# Reshaping a nanobody against a copper ion binding protein

Target, copper ion binding protein: MTQSVSSTVLLSVDGMGCGSCVAKIEKTANAVEGVSTVSVDLAKKQASIGFSAPADAAAIAKAIDAAGYETKILG

Starting nanobody (VHH), numbered sequentially along the chain: QVQLQESGGGLVQPGGSLRLSCAASGFTVRDSALSWVRQAPGEGREWVSYISRFYGNTYYARSVKGRFTIARDNVKNTLYLLMDSLKSDDTAVYYCARETPAADGYGLDIHWGQGTQVTVSS

Computed backbone of the complex, before any changes:
């Protein structure tokens, strides 16, 4: 079977100062049901996240924000 | 210590409105990451809304965006969910929750309230 149709969201994620923060953000995002890909750009303080149902952009941003990393949805 | 008590649920007709309250003790709502989560009969828990601790940014599930509003009252130490344009599929027990980073640095620790029943029926 082919993969479900995925969407992407770009988030700004503040509080990323080091590589261990990247790993925590990746693990947090991947724990959201429906997330398939996580790409963190430490220099830009951004994360690009691929997902499908049941995940949506708000659920992903909320998870990362609740984990302690200030998050805004960019697009 | 940390306690959350929901109230304001009830029976309402489709298209109606309700305001849920979540009285907090043992912590301040001003400084807290807080959620509303609902559970329909025979279903798992579904996240509804969230307000962040850092800037008070608000997030909504797609199913409720534009109809529900999360807000907090720092004087009363209370979280609210204002629900408008209610539909039958909004029928559920609604819980408020305090979300804190887990002690191990991965994931969340969640403190739950007892729940308040909302029934949308003609």
């Amino acid at each position: 079977m082919t993969q479900s149709v995925s969407s992407t969201v770009l988030l700004s994620v503040d509080g990323m100062g080091c590589g261990s923060c990247v790993a925590k953000i990746e693990k947090t995002a991947n724990a959201v049901e429906g997330v398939s890909t996580v790409s963190v750009d430490l220099a830009k303080k951004q994360a690009s996240i691929g997902f499908s149902a049941p995940a949506d952009a708000a659920a992903i941003a909320k998870a990362i924000d609740a984990a302690g990393y200030e998050t805004k949805i960019l697009g | 210590q940390v306690q959350l008590q929901e109230s304001g649920g009830g029976l309402v007709q489709p298209g109606g409105s309700l305001r849920l309250s979540c009285a907090a003790s043992g912590f301040t709502v001003r400084d807290s990451a807080l959620s509303w989560v609902r559970q329909a009969p025979g279903e798992g828990r579904e996240w509804v809304s969230y307000i962040s601790r850092f800037y008070g940014n608000t997030y909504y599930a797609r199913s409720v965006k534009g109809r529900f509003t999360i807000a907090r009252d720092n004087v009363k130490n209370t979280l609210y969910l204002l629900m408008d344009s209610l539909k039958s599929d909004d029928t559920a027990v609604y819980y408020c929750a305090r979300e804190t980073p887990a002690a191990d640095g991965y994931g969340l620790d969640i403190h739950w309230g007892q729940g308040t029943q909302v029934t949308v029926s003609s």

All structures and binding effects described here were predicted by computation, and none was measured.

## Variant 1

Weaker binding was computed for the nanobody substitutions Tyr55 to Thr, Asn57 to His, Tyr59 to Asn and Pro101 to Leu, so the starting sequence remained the working design.

In CDR2, Tyr55 had rested against target Glu70, Asn57 had grazed Thr71, and Tyr59 had covered Ala58 and Ala61 while hydrogen bonding to the Thr71 backbone. Pro101, in CDR3, had met target Ala67. The variant could not be placed reliably, so the loss of aromatic surface is only a possible cause.

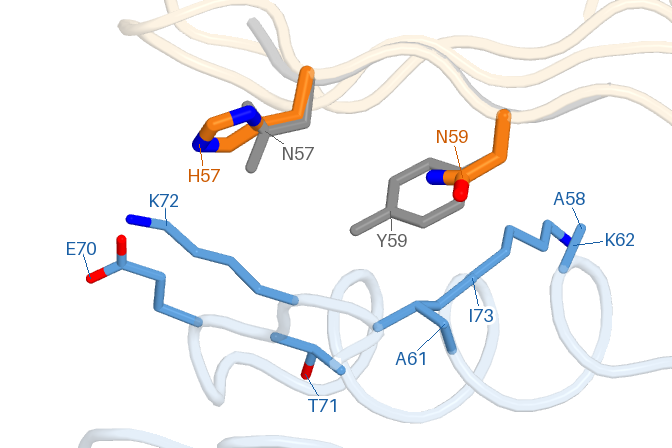
Tyr59 to Asn and Asn57 to His overlaid on the earlier pose, with old side chains gray, new ones orange, and target residues, including Ala58, Ala61 and Thr71, blue. Only one of the repeated predictions is pictured each time, with dashes for its possible hydrogen bonds; the text goes by what most predictions agree on, which may be fewer bonds.

## Variant 2

According to the model, Tyr59 to Phe likely enhanced binding, and it entered the working design.

Removing the hydroxyl gave up the hydrogen bond to the target's Thr71 backbone. The ring left Ala58 and lay against Ala61, Lys62 and Asp65 of the target helix, while binder Ser52 gained a hydrogen bond to Asp65 and binder Phe54 packed against that same residue. A better seat for the ring probably outweighed the lost bond.

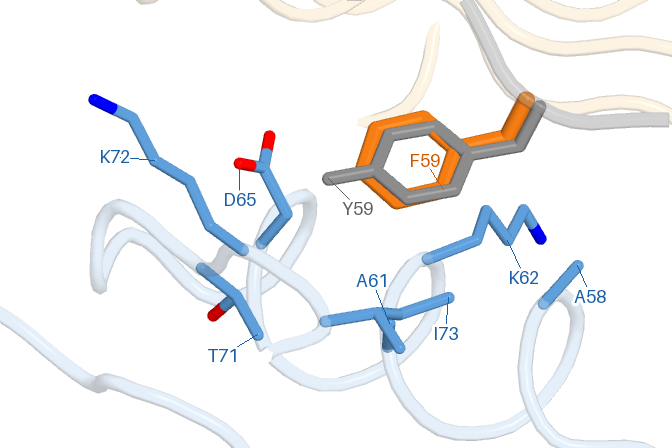
Tyr59 to Phe beside target Ala61, Lys62, Asp65 and Thr71.

## Variant 3

The sequence containing Tyr50 to Asp and Phe54 to Arg was predicted to bind far more loosely and was set aside.

Tyr50 had lain across target Lys62, Asp65 and Ala66, hydrogen bonding to Asp65 and the Ala66 backbone. Phe54 had covered target Asp65, Gly68 and Glu70. No dependable pose emerged, but an aspartate at 50 would remove a broad ring and bring negative charge near target Asp65. The share due to Arg54 could not be separated.

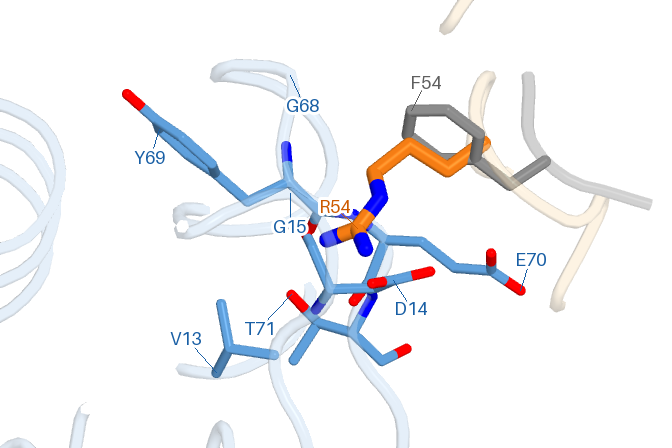
Phe54 to Arg overlaid on the earlier pose, near target Asp14, Gly68 and Glu70.

## Variant 4

Phe59 to Tyr with Pro101 to Ala gave weaker computed binding, and neither was kept.

Phe59 had sat on the target helix, and Pro101 against target Ala67. The new contacts were uncertain. Restoring Tyr59 undid the gain of variant 2, which could explain the result without any harm from Ala101.

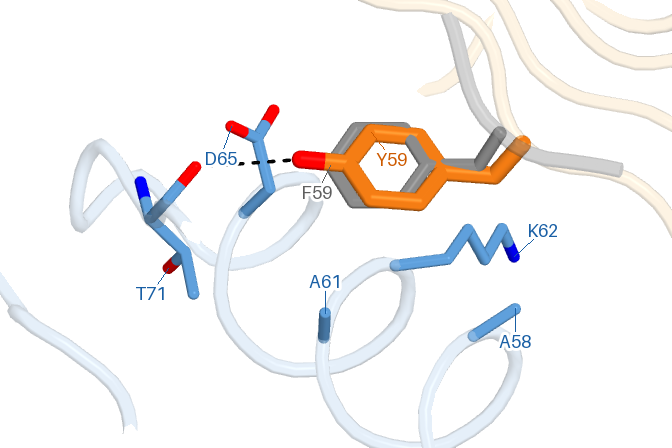
Phe59 to Tyr with target Ala58, Ala61, Lys62 and Asp65.

## Variant 5

The model indicated that Phe59 to Tyr with Glu99 to Tyr likely diminished binding greatly. The working design stood.

Besides restoring the less favored ring at 59, this variant removed a CDR3 glutamate that had formed a salt bridge with target Lys62 and touched Ala66. Tyrosine may have been too bulky there, although no reliable structure was available to show it.

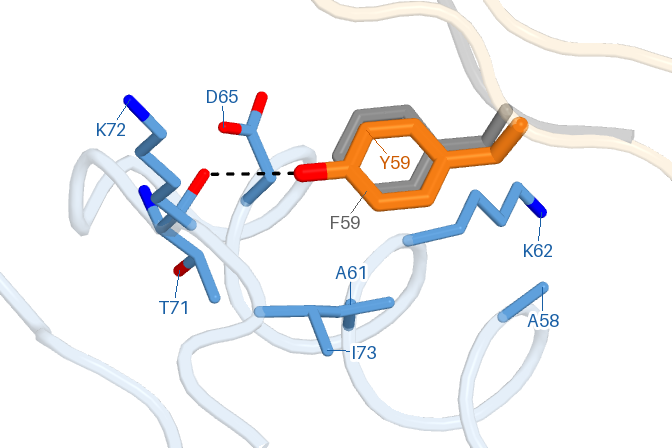
Phe59 to Tyr among target Ala61, Asp65, Thr71 and Ile73.

## Variant 6

The sequence carrying Ser35 to Tyr, Tyr50 to Asp, Phe54 to His and Tyr106 to Glu bound far more loosely in the prediction and was dropped.

Ser35, in CDR1, had only brushed target Lys62, and Tyr106 had leaned on target Lys24 and Lys27. The rings at 50, 54 and 106 were all replaced, and the binding geometry became uncertain. Glutamate might seem a good partner for lysines, but any such attraction did not rescue this combination.

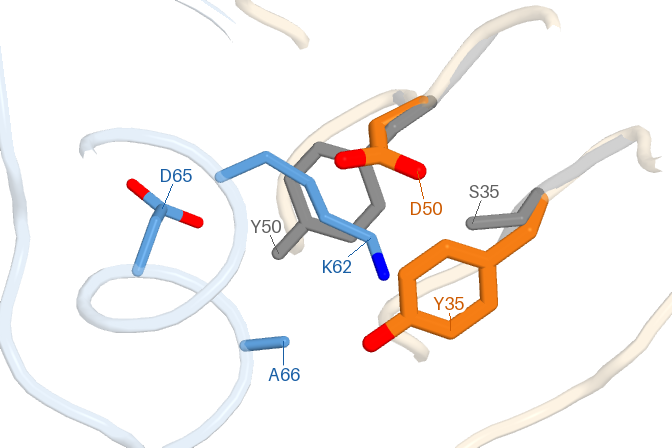
Tyr50 to Asp and Ser35 to Tyr overlaid on the earlier pose, by target Lys62, Asp65 and Ala66.

## Variant 7

Much weaker binding was computed for Asp31 to Lys, Phe59 to Tyr, Glu99 to Gly and Pro101 to Ala, so none was adopted.

Asp31 had made no lasting contact, whereas the other three had all met the target helix. The model found no convincing placement. Beyond the cost of Tyr59, adding a glycine and removing a proline may have loosened CDR3 and reduced its packing against target Ala66 and Ala67.

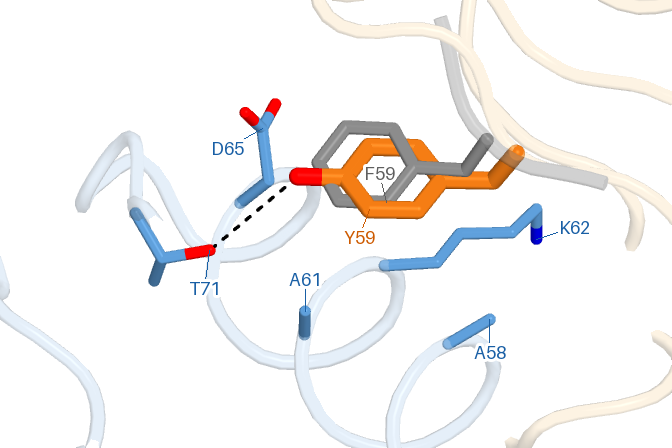
Phe59 to Tyr facing target Ala61, Lys62, Asp65 and Thr71.

## Variant 8

By the model's account, Phe54 to Tyr with Pro101 to Met likely diminished binding, and the pair was not retained.

Tyr54 lost the packing that Phe54 had made and only skimmed target Glu70. Met101 exchanged firm contact with target Ala67 for glancing contact with Lys24 and Ala66 through Gly68, and binder Leu108 came away from Ala67. Binder Ser52 switched its hydrogen bond from target Asp65 to Glu70, and binder Tyr55 gained bonds to Asp14 and Glu70. These additions apparently did not offset the variant's costs.

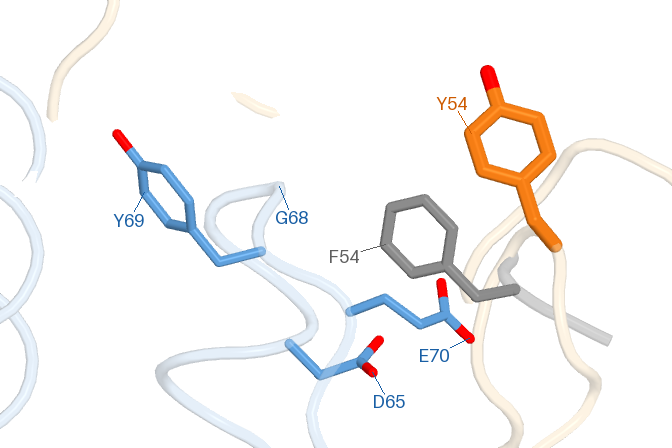
Phe54 to Tyr near target Asp65, Gly68, Tyr69 and Glu70.

## Variant 9

The sequence containing Glu99 to Ile and Leu108 to Ile was predicted to bind more tightly and became the working design.

Both isoleucines rested on target Ala66, while position 99 lost its salt bridge to Lys62 and position 108 its contact with Ala67. Branched nonpolar side chains plausibly suited the alanine's methyl group, and a salt bridge does not always repay the cost of stripping water from its charges.

CDR2 also shifted: Ser52 and the Phe54 backbone bonded to target Glu70, giving up contacts around Asp65 and Gly68, and Tyr55 bonded to target Asp14. Variant 8 had shown a similar shift, so this alone was unlikely to explain the gain.

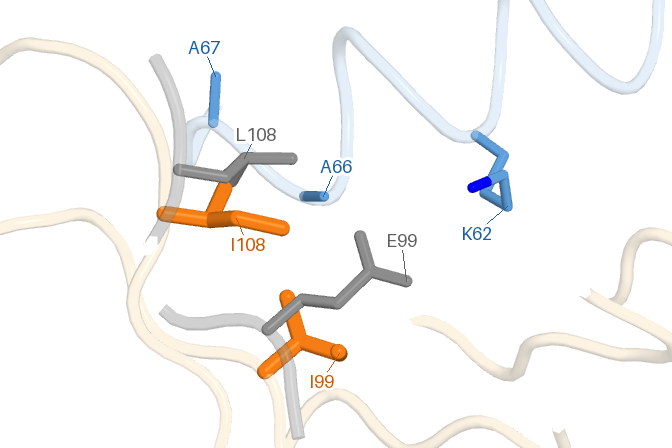
Leu108 to Ile and Glu99 to Ile beside target Lys62, Ala66 and Ala67.

## Variant 10

Tighter binding was computed for Asp31 to Asn with Gly105 to Asp, and both were carried forward.

Gly105 had grazed target Lys24, but neither new residue made a steady contact. Distant attraction between Asp105 and that lysine is conceivable, though the contacts did not explain the improvement.

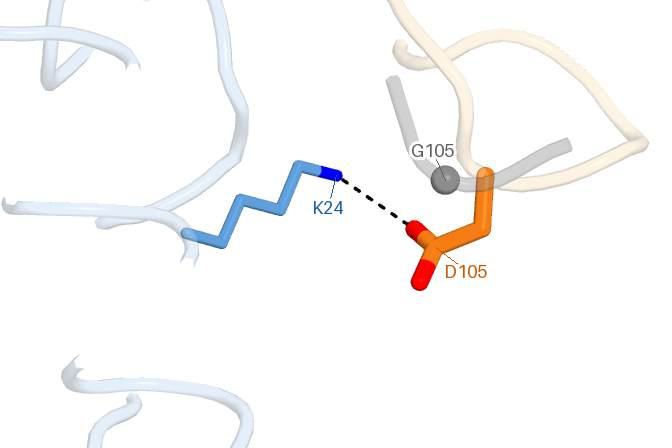
Gly105 to Asp with target Lys24.

## Variant 11

The model suggested that Phe59 to Tyr, Ile99 to Glu, Asp105 to Gly and Asp109 to Glu likely diminished binding sharply. All four were discarded.

Tyr59 recovered its bond to the target's Thr71 backbone, and Glu99 its salt bridge to target Lys62. Gly105 again brushed target Lys24, and position 109 stayed out of contact. Binder Ile108 gained target Ala67, but the ring at 59 lost Asp65 and Ile73, and binder Asn57 lost Lys72. With three accepted substitutions reversed, the result fitted the idea that CDR2 packing was worth more than the restored polar contacts.

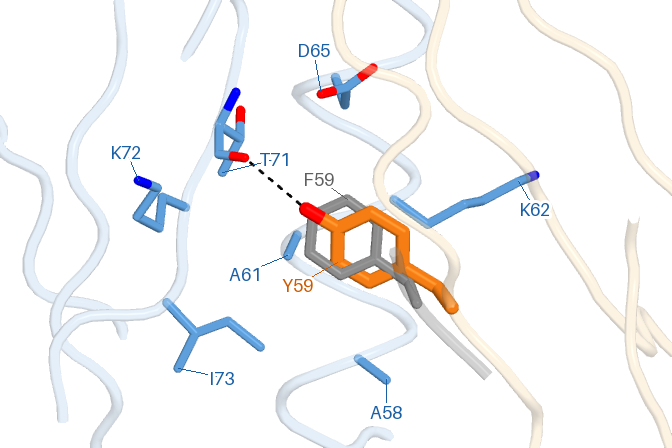
Phe59 to Tyr alongside target Asp65, Thr71, Lys72 and Ile73.

## Variant 12

The sequence with Tyr50 to Ala and Gly56 to Ala was modelled as binding far more loosely and was rejected.

Gly56 had made only slight contact with target Glu70, while Tyr50 had supplied packing and hydrogen bonds along the target helix. No clear pose remained. Losing the tyrosine was the likelier cause, suggesting that its removal could hurt even without a repelling charge, though Ala56 was not tested alone.

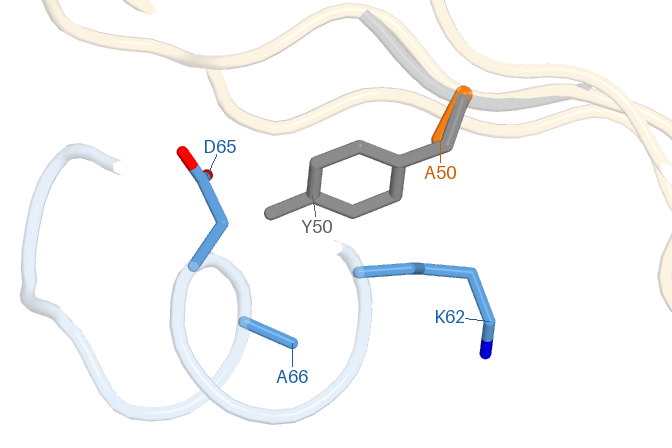
Tyr50 to Ala overlaid on the earlier pose, with target Lys62, Asp65 and Ala66.

## Variant 13

For Ser52 to Gly with Phe54 to Leu, computed binding was much weaker, leaving the working design unchanged.

Ser52 and the Phe54 backbone had hydrogen bonded to target Glu70. Afterwards Gly52 merely skimmed target Asp65 and Leu54 skimmed Glu70, and binder Tyr55 lost its bond to Asp14. Binder Tyr50 gained a bond to the Asp65 backbone. Removing the serine hydroxyl and a nearby ring probably loosened the hold of CDR2 on the target strand.

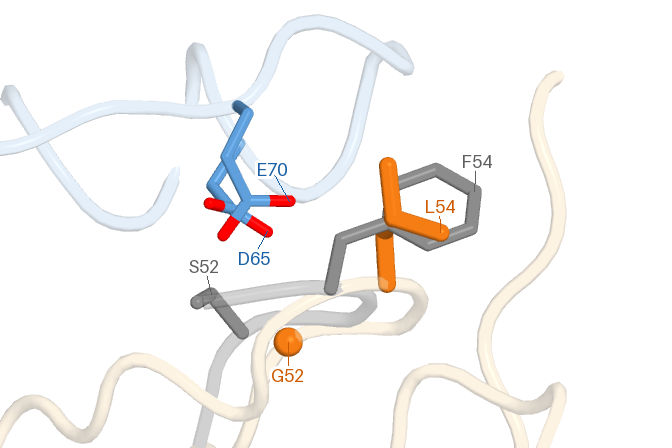
Ser52 to Gly and Phe54 to Leu near target Asp65 and Glu70.

## Variant 14

Judging from the model, Thr28 to Ser, Gly56 to Asp, Pro101 to Val and Ile110 to Thr likely enhanced binding. All four joined the working design.

Positions 28 and 110 made no steady contact, and Asp56, like the glycine, only grazed target Glu70. Val101 traded packing on target Ala67 for the light touches seen with Met101. The clearest gain lay elsewhere: binder Arg53 formed a salt bridge with target Asp65 and hydrogen bonds to the Asp65 and Ala66 backbones, although binder Tyr55 released Asp14. The benefit may therefore have been indirect, and no single substitution could be credited.

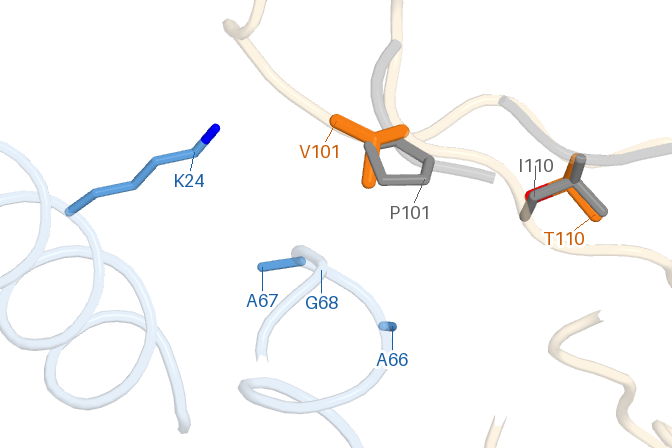
Pro101 to Val and Ile110 to Thr with target Lys24, Ala66, Ala67 and Gly68.

## Variant 15

The sequence containing Ser52 to Gly, Asn57 to Asp, Asp105 to Gly and Ile108 to Ala was predicted to bind far more loosely and was not kept.

Ser52 had bonded to target Glu70, and Asn57 to the target's Thr71 backbone while lying against Lys72. Asp105 had brushed target Lys24, and Ile108 had covered Ala66. The new arrangement was unresolved. Plausible costs included the missing serine hydroxyl, the shorter side chain at 108, and aspartate's inability to donate a hydrogen bond as an amide can.

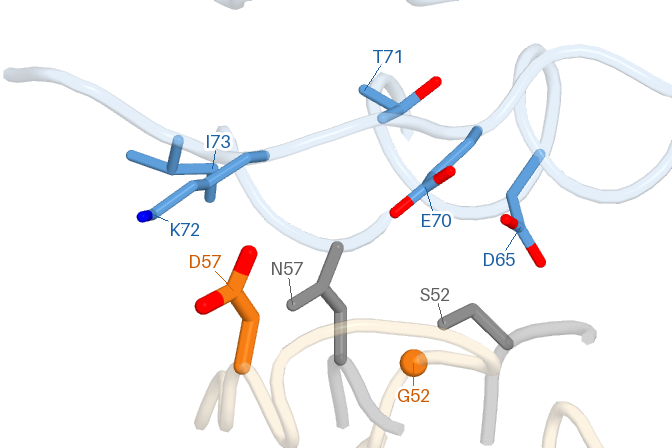
Asn57 to Asp and Ser52 to Gly by target Glu70, Thr71 and Lys72.

## Variant 16

Much weaker binding was computed for Phe59 to Ser, so the phenylalanine stayed.

Its ring had spanned Ala61, Lys62 and Asp65 on the target helix and Ile73 on the strand. Serine gave no trustworthy pose and was probably too small and polar to fill that space.

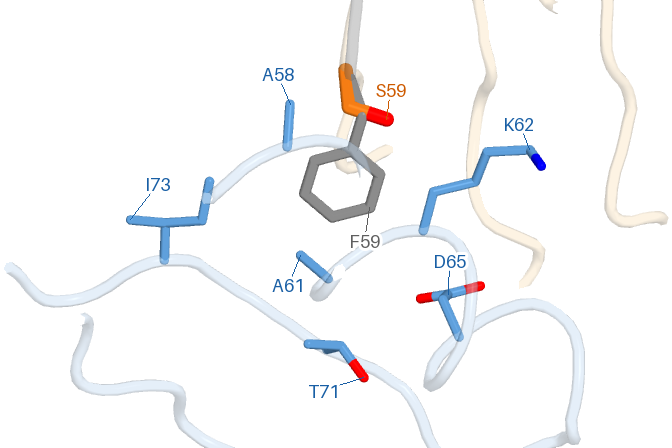
Phe59 to Ser overlaid on the earlier pose, among target Ala61, Lys62, Asp65 and Ile73.

## What the target wants from a binder

The best design was variant 14, which included the substitutions of variants 2, 9 and 10. It was predicted to bind far better than the starting nanobody, with moderate confidence in its modelled interface.

Final sequence: QVQLQESGGGLVQPGGSLRLSCAASGFSVRNSALSWVRQAPGEGREWVSYISRFYDNTFYARSVKGRFTIARDNVKNTLYLLMDSLKSDDTAVYYCARITVAADDYGIDTHWGQGTQVTVSS

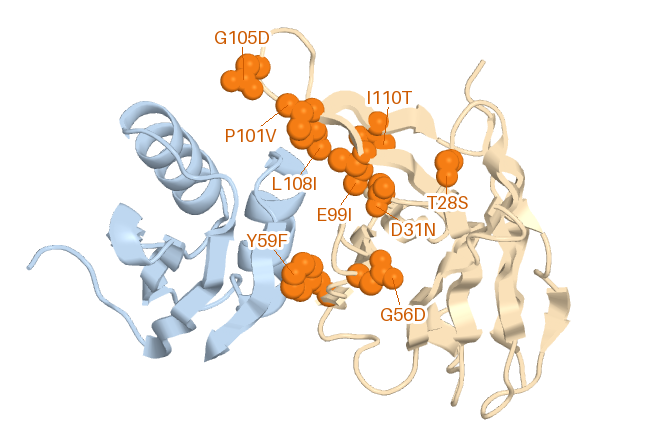
The final complex, with the target pale blue, the binder pale orange, and side chains that differ from the start as orange spheres.

The predictions favored aromatic rings against the target helix from Ala58 to Ala66. The firmest evidence was at binder position 59, where single substitutions put Phe above Tyr and far above Ser. Tyr50 added packing and hydrogen bonds, and every variant lacking it fared far worse, though it was never changed alone. Framework Trp47 also lay on this helix and Arg62 paired with target Asp56, but neither was varied.

In CDR3, the predictions favored isoleucines at 99 and 108, introduced together, against target Ala66. In CDR2, the favored design held polar partners for the target: Ser52 and the backbone of Phe54 and Tyr55 for Glu70, Arg53 for Asp65, and Asn57 for the Thr71 backbone.

The predictions disfavored combinations that shrank Tyr50, put glycine at 52 or replaced Phe54. They also argued against choosing a residue merely because it adds a hydrogen bond or salt bridge, since the design improved on giving up those made by Tyr59 and Glu99.